Scientist: The target is phosphoglycolate phosphatase from Bacillota.

Target sequence: MNKYVIFDIDGTLNQTALYALEAYKKALKKRGREVKDSEIISCIGLSPAGIIEKLFHSLPDEELKEWRKDIRDCEFELMEKNAAAFPGVRESLEKLQEAGYGLAICSNAFPEHIERVLEMIGVRQYFPVIGSLLMGGSKPEVLGALLKKLGCESACMVGDRKFDIEAARENHIPVIGCAYGYAPDEISSADRVVRHAGEIAGAVMELV

Starting minibinder: SMTPEEKENMRRLKLYAKLQLLYFFDDVSDLEVSDLNEEQLEAIRNFADEYGVPPEKFVPVLEEIIEEVK

Backbone model:
Amino acid sequence: MNKYVIFDIDGTLNQTALYALEAYKKALKKRGREVKDSEIISCIGLSPAGIIEKLFHSLPDEELKEWRKDIRDCEFELMEKNAAAFPGVRESLEKLQEAGYGLAICSNAFPEHIERVLEMIGVRQYFPVIGSLLMGGSKPEVLGALLKKLGCESACMVGDRKFDIEAARENHIPVIGCAYGYAPDEISSADRVVRHAGEIAGAVMELV
Amino acid sequence: SMTPEEKENMRRLKLYAKLQLLYFFDDVSDLEVSDLNEEQLEAIRNFADEYGVPPEKFVPVLEEIIEEVK
């Protein structure tokens, strides 16, 4: 594959808020906390450590163990019922494959979570190559390692957060911002902005 | 003594590494550095490098992190 399209998951492919709001509310309530939905939505797309920093700044080690387990278990349970791709995602993935593009994932999540989400939303088969938190401490580093592994002639990043734009800029590839995601105010500087996931394939073909 | 920036970097490294250890191992109570395979060590090393830990300090820092998460 000479050309690749590289996708974030949360807020780009996956409607993460369908289950993450309840999962985080449950875990926070167990700890005597109630937070606004907007605070939880602002966490979508952050790494596991980034979420802890935002919600708690830090946690004692015993609390860290409990949080990790509570969130993983609750998210996995709830995503089985509620996980769904954004409308138009499969259409764009099919069009890109038919046009000869390779497809890859660049995510701040651990591999187990990535695999589970992609299976639950029915798109795992499109992504033979996955970049995860194990490849680097930041999205620019994960993307950099992923691009080196792919060895492609050109690539395009697709995401809904400023971190996706930052990763693309640091790695000198174009980026599509998904305004339908969870941070439409963060992505105005993308090379293209799409308002429906069905528009992704056309936008990619204009850029690479 | 460490600067405030160096202290914050160490705190962040320890948080990230502890989450990776908890991802790799269901039970950390008897964990030793030697239990990590090369891929697991490299994943944690990526964070250590990012946060400015010199290569010669990697194993001592990892040992400290393991003792703290036990």

All structures and binding effects here are computed rather than measured, and may be mistaken.

What does R12K do? In helix 1, binder R12 forms a salt bridge with target E53.

Colleague: It ranks about the same, so the starting design stays. Lysine only grazes target E53, while binder L19 gains contact with target F110. That salt bridge seems dispensable.

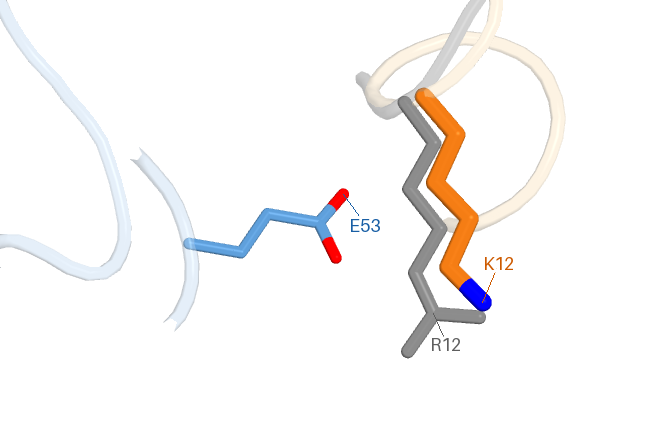
R12K beside target E53, with the old side chain gray, the new one orange and target residues blue. Dashes in these pictures mark polar contacts in a single prediction; the text follows the consensus of the predictions, so the two can differ.

Scientist: And E50H, in helix 2? The glutamate hydrogen-bonds to the backbone of target G137 and lies near target E141.

Colleague: This is expected to be a far stronger binder and becomes the best design so far. Histidine rests against both residues and hydrogen-bonds to target E141, probably replacing charge repulsion with a favorable contact.

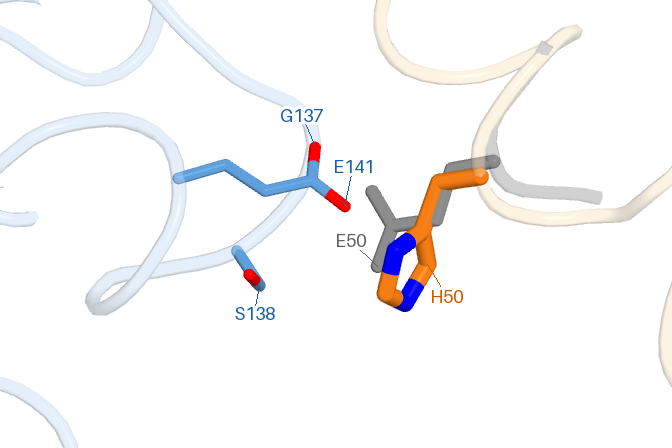
E50H with target G137, S138 and E141.

Scientist: What about L15V? This helix 1 leucine nestles against target A49, I52 and L64.

Colleague: It ranks far worse, and no reliable binding arrangement emerges. Valine is shorter and less suited to helices, so it may leave this hydrophobic patch underfilled.

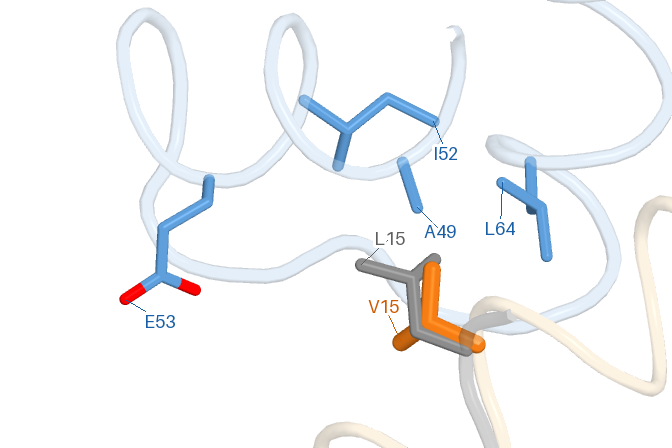
L15V among target A49, I52, E53 and L64.

Scientist: Q20R/F24P changes a glutamine touching target F110 and L133, and a phenylalanine touching target L134. What happens?

Colleague: The pair is predicted to impair binding severely, and the binder cannot be placed with confidence. Proline may distort helix 1, or charged arginine may suit the nonpolar surface poorly.

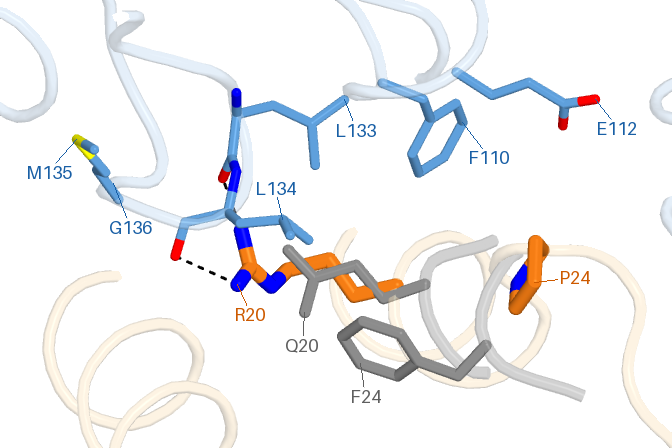
Q20R/F24P near target F110, L133 and L134.

Scientist: How does E8K/A43G fare? Binder E8 lies near the similarly charged target E53, and binder A43 meets target L134.

Colleague: The modelled interface deteriorates sharply. Lysine finds no steady partner, glycine scarcely reaches target L134, and binder R11 loses its bonds to target E53 and H57. Glycine may also loosen helix 2, though either mutation could be responsible.

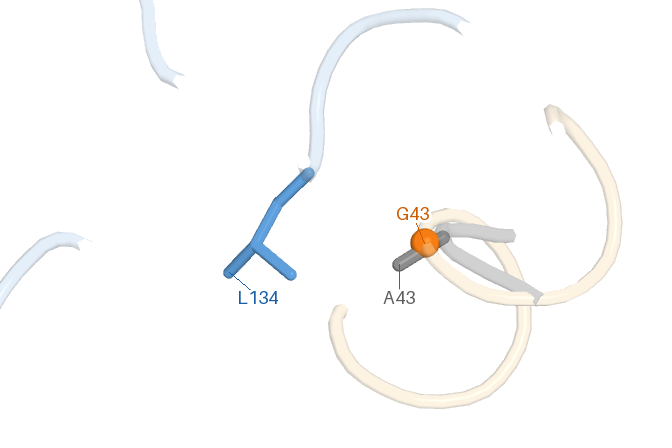
A43G beside target L134.

Scientist: E8R/L22Y changes that same glutamate and a helix 1 leucine lying against target L64 and K65. What is predicted?

Colleague: A negative effect. Arginine makes no lasting contact, while tyrosine keeps the leucine's partners and hydrogen-bonds to the backbone of target D61. Losses elsewhere may outweigh this: binder R11, L19 and V69 lose contacts with target H57, I52 and K65, respectively.

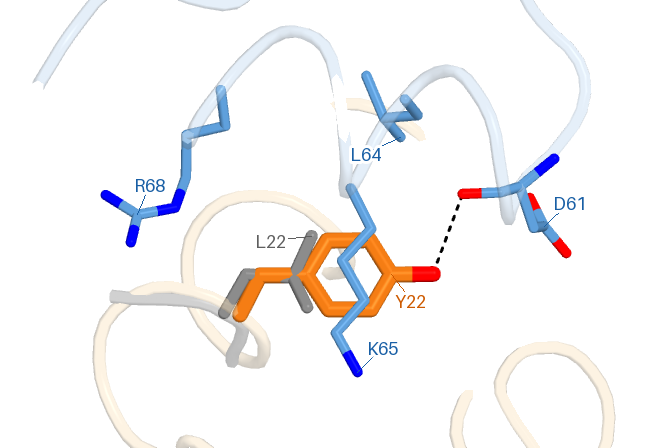
L22Y with target D61, L64, K65 and R68.

Scientist: And R12N/N46H? The arginine pairs with target E53, while the helix 2 asparagine hydrogen-bonds to the target's L134 backbone and touches its G136.

Colleague: This variant ranks far worse. Binder N12 hardly reaches target E53, and histidine sits against target M135 and G136 without the backbone bond. Losing these polar interactions together may explain the drop.

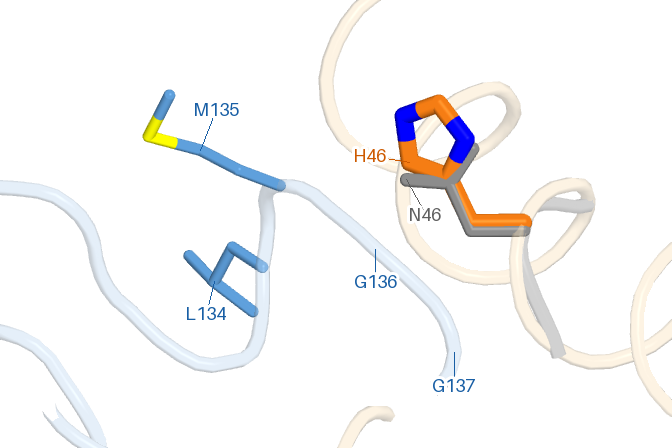
N46H alongside target L134 through G137.

Scientist: What if R12K/L22Y is made, changing the side chains at target E53 and at target L64 and K65?

Colleague: Predicted binding is essentially unchanged, so it is not kept. Lysine touches target E53, and tyrosine again bonds to the backbone of target D61. Tyrosine appears tolerable, which casts suspicion on E8R in the earlier pairing.

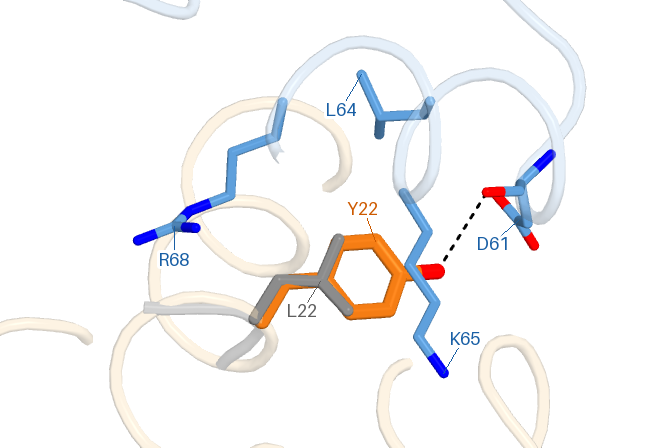
L22Y near target D61, L64, K65 and R68.

Scientist: N46H/E68R replaces the asparagine bonded to target L134 and a helix 3 glutamate near target D61. How does it compare?

Colleague: It is expected to be a weaker binder. The new arginine forms a salt bridge with target D61, but histidine again lacks the backbone bond, and binder L19 loses target R68. Both N46H variants fall behind, suggesting asparagine fits this target segment better.

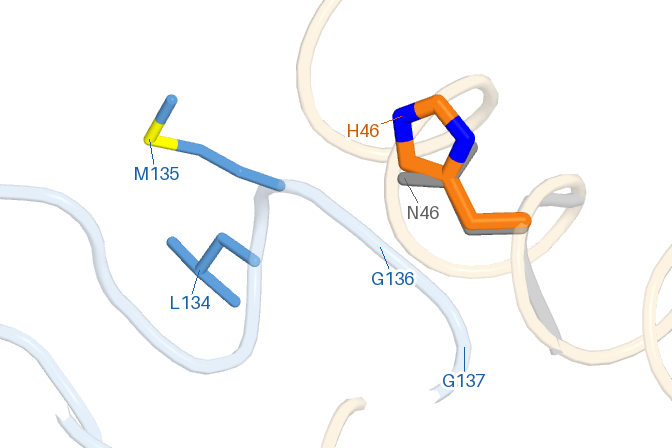
N46H beside target L134, M135, G136 and G137.

Scientist: What about F47A/E63K? The helix 2 phenylalanine leans on target G137, and the helix 3 glutamate has no steady target contact.

Colleague: The modelled interface improves, making this the best design so far. Alanine barely reaches the target and lysine has no steady partner, but binder N46 adds a hydrogen bond to the backbone of target M135, and binder Q20 reaches target L134. Less bulk may let helix 2 settle closer, although neither mutation is tested alone.

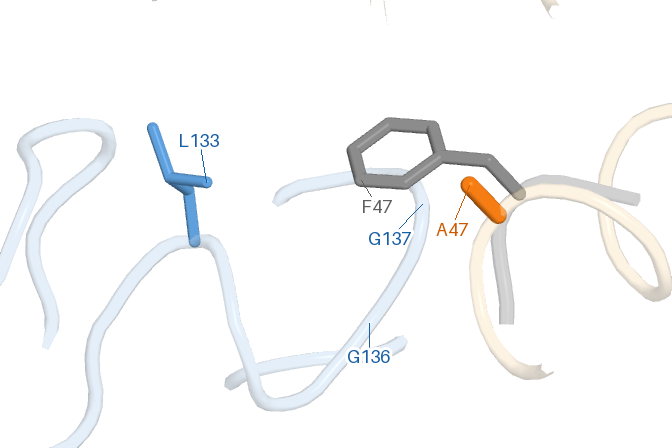
F47A with target L133, G136 and G137.

Scientist: And V28Y/H50T? The loop valine grazes target K65, and the histidine engages target G137 and E141.

Colleague: The predicted effect is strongly negative. Tyrosine lies against target K65 and threonine retains the histidine's partners, so local contacts do not explain it. The binder may shift, since its R11 and N46 lose their bonds to the backbones of target H57 and M135.

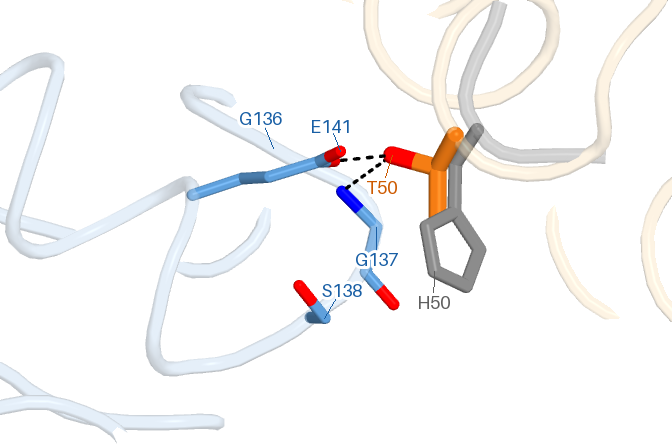
H50T near target G136, G137, S138 and E141.

Scientist: How does L15V/K70R rank? The leucine now contacts target A49, I52, E53 and L64, while the terminal lysine brushes target K65.

Colleague: Worse. Arginine remains peripheral, and valine reaches only target A49 and I52. Binder L19 and L22 lose hydrophobic contacts too. As with L15V alone, the shorter side chain is the likely problem.

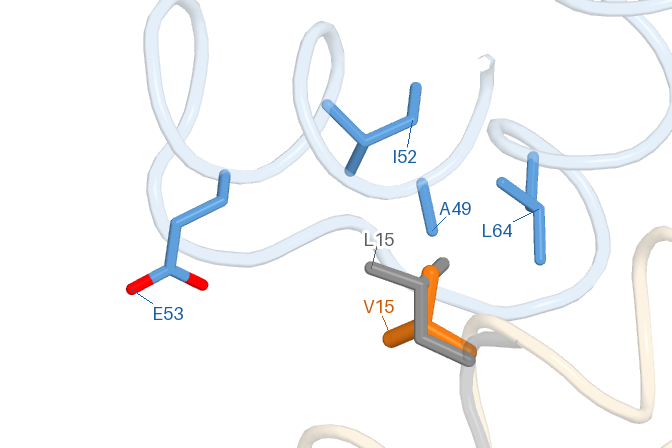
L15V beside target A49, I52, E53 and L64.

Scientist: What does L22W/V28Q do? The leucine touches target L64, K65 and R68, and the valine skims target K65.

Colleague: It is predicted to impair binding. Tryptophan adds contact with target D61 and glutamine hydrogen-bonds to target K65, but binder K18 and V69 lose their contacts with target L64 and K65. Similar losses accompany the neutral R12K/L22Y, so the cause is unclear.

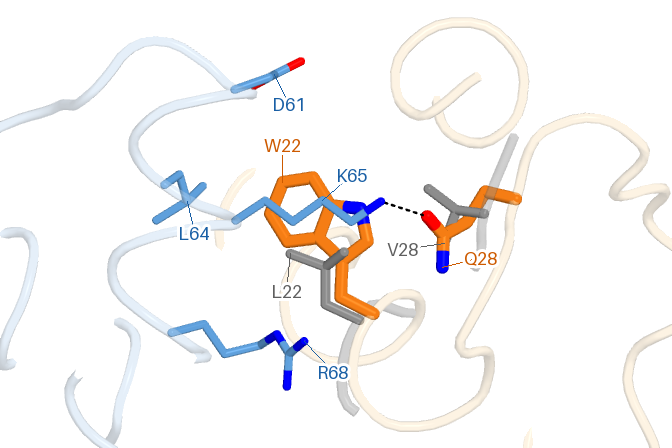
L22W/V28Q with target D61, L64, K65 and R68.

Scientist: And R12K/Y16E? The arginine pairs with target E53. The helix 1 tyrosine contacts target A49, L133 and G137 and hydrogen-bonds to the backbone of target G136.

Colleague: It ranks better and becomes the best design so far. Lysine only grazes target E53, and glutamate scarcely meets target A49 and L133, so the contacts do not explain the gain. R12K alone is neutral in the starting design, which tentatively points to Y16E.

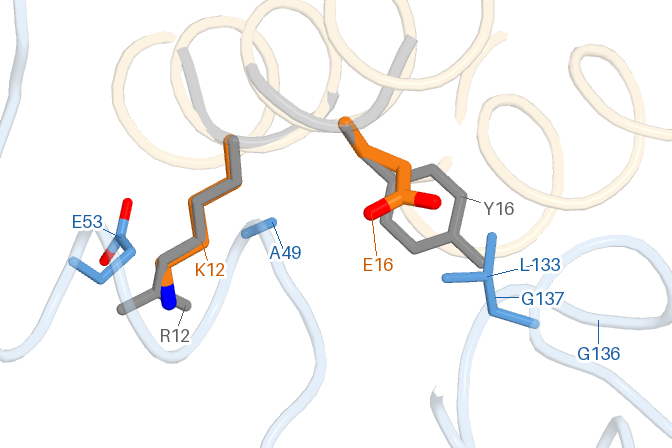
R12K/Y16E near target A49, E53, L133, G136 and G137.

Scientist: E16T/Y23Q changes that glutamate and a helix 1 tyrosine that covers target F110, P111 and E112 and bonds to the E112 backbone. What follows?

Colleague: A much weaker binder is expected. Threonine just brushes target A49. Glutamine touches target F110 and hydrogen-bonds to target E112, but loses target P111 and the backbone bond. Removing the aromatic ring is a plausible cause, though E16T may contribute.

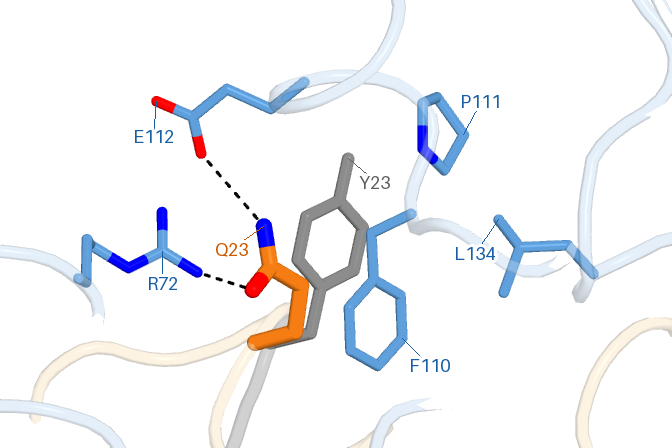
Y23Q beside target F110, P111 and E112.

Scientist: What about Q20M/L22Y? The glutamine meets target F110, L133 and L134, and the leucine meets target L64, K65 and R68.

Colleague: The predicted effect is neutral, and the variant is not kept. Methionine covers the same residues, and tyrosine bonds to the backbone of target D61. Gains and losses may cancel: binder L19, for example, gains target R68 but loses target I52.

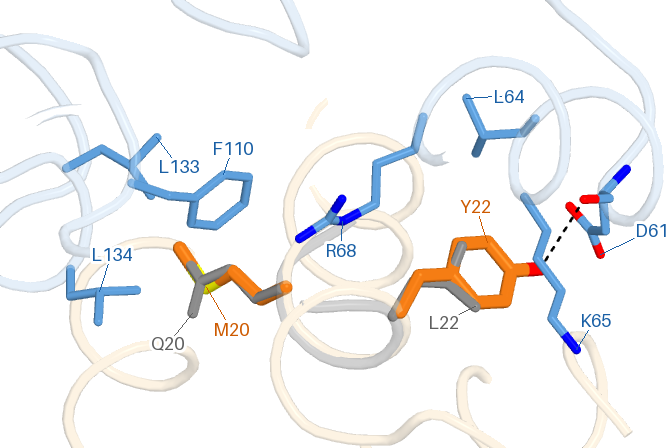
Q20M/L22Y with target D61, L64, K65, F110, L133 and L134.

Scientist: And L22F alone, replacing that leucine against target L64, K65 and R68?

Colleague: The ranking hardly moves, so leucine stays. Phenylalanine contacts target L64 and K65, and its backbone hydrogen-bonds to target R68. Binder D26 gains a backbone bond to target K65, while binder K18, L19 and V69 lose contacts. The ring seems merely to trade interactions.

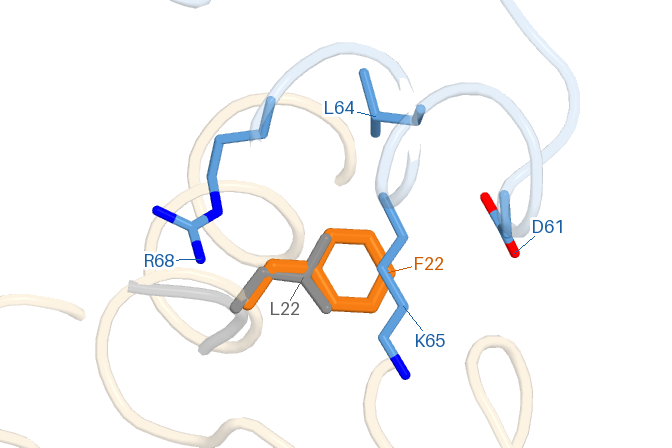
L22F among target D61, L64, K65 and R68.

Scientist: Which design is best overall?

Colleague: The one carrying R12K/Y16E/F47A/E50H/E63K. It ranks far better than the start, with a confidently predicted interface.

Final sequence: SMTPEEKENMRKLKLEAKLQLLYFFDDVSDLEVSDLNEEQLEAIRNAADHYGVPPEKFVPVLKEIIEEVK

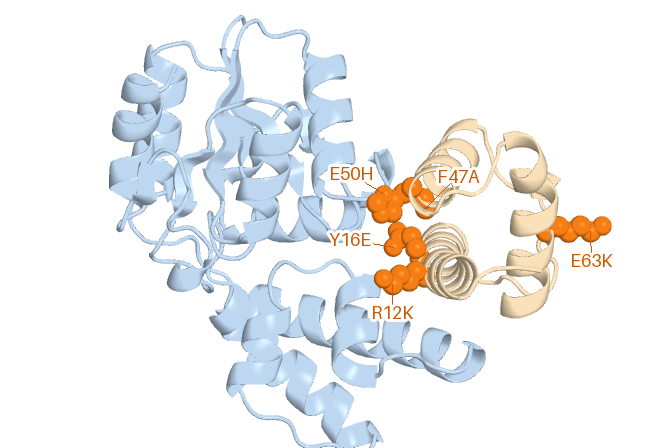
The final complex, with the target pale blue, the binder pale orange and side chains differing from the start as orange spheres.

Scientist: So what does this target want from a binder?

Colleague: In helix 1, the predictions favor leucines at 15 and 19 against target A49, I52 and L64, and tyrosine at 23 over target F110 through E112. Binder R11 and K18 supply positive partners for target E53 and D61. Binder position 20 appears to accept glutamine or methionine, and position 22 leucine, phenylalanine or tyrosine.

Binder F24 and A43 provide nonpolar contact with target L134. In helix 2, the predictions favor asparagine at 46 for bonding to the target backbone and, most clearly, histidine over glutamate at 50, beside target E141. Alanine at binder position 47 and glutamate at 16 are also favored, though only as parts of paired mutations.

The predictions argue against shortening binder L15. Less certainly, they disfavor replacing binder Y23 or N46, putting proline or glycine at helical contact positions, and placing a positive charge at binder position 8.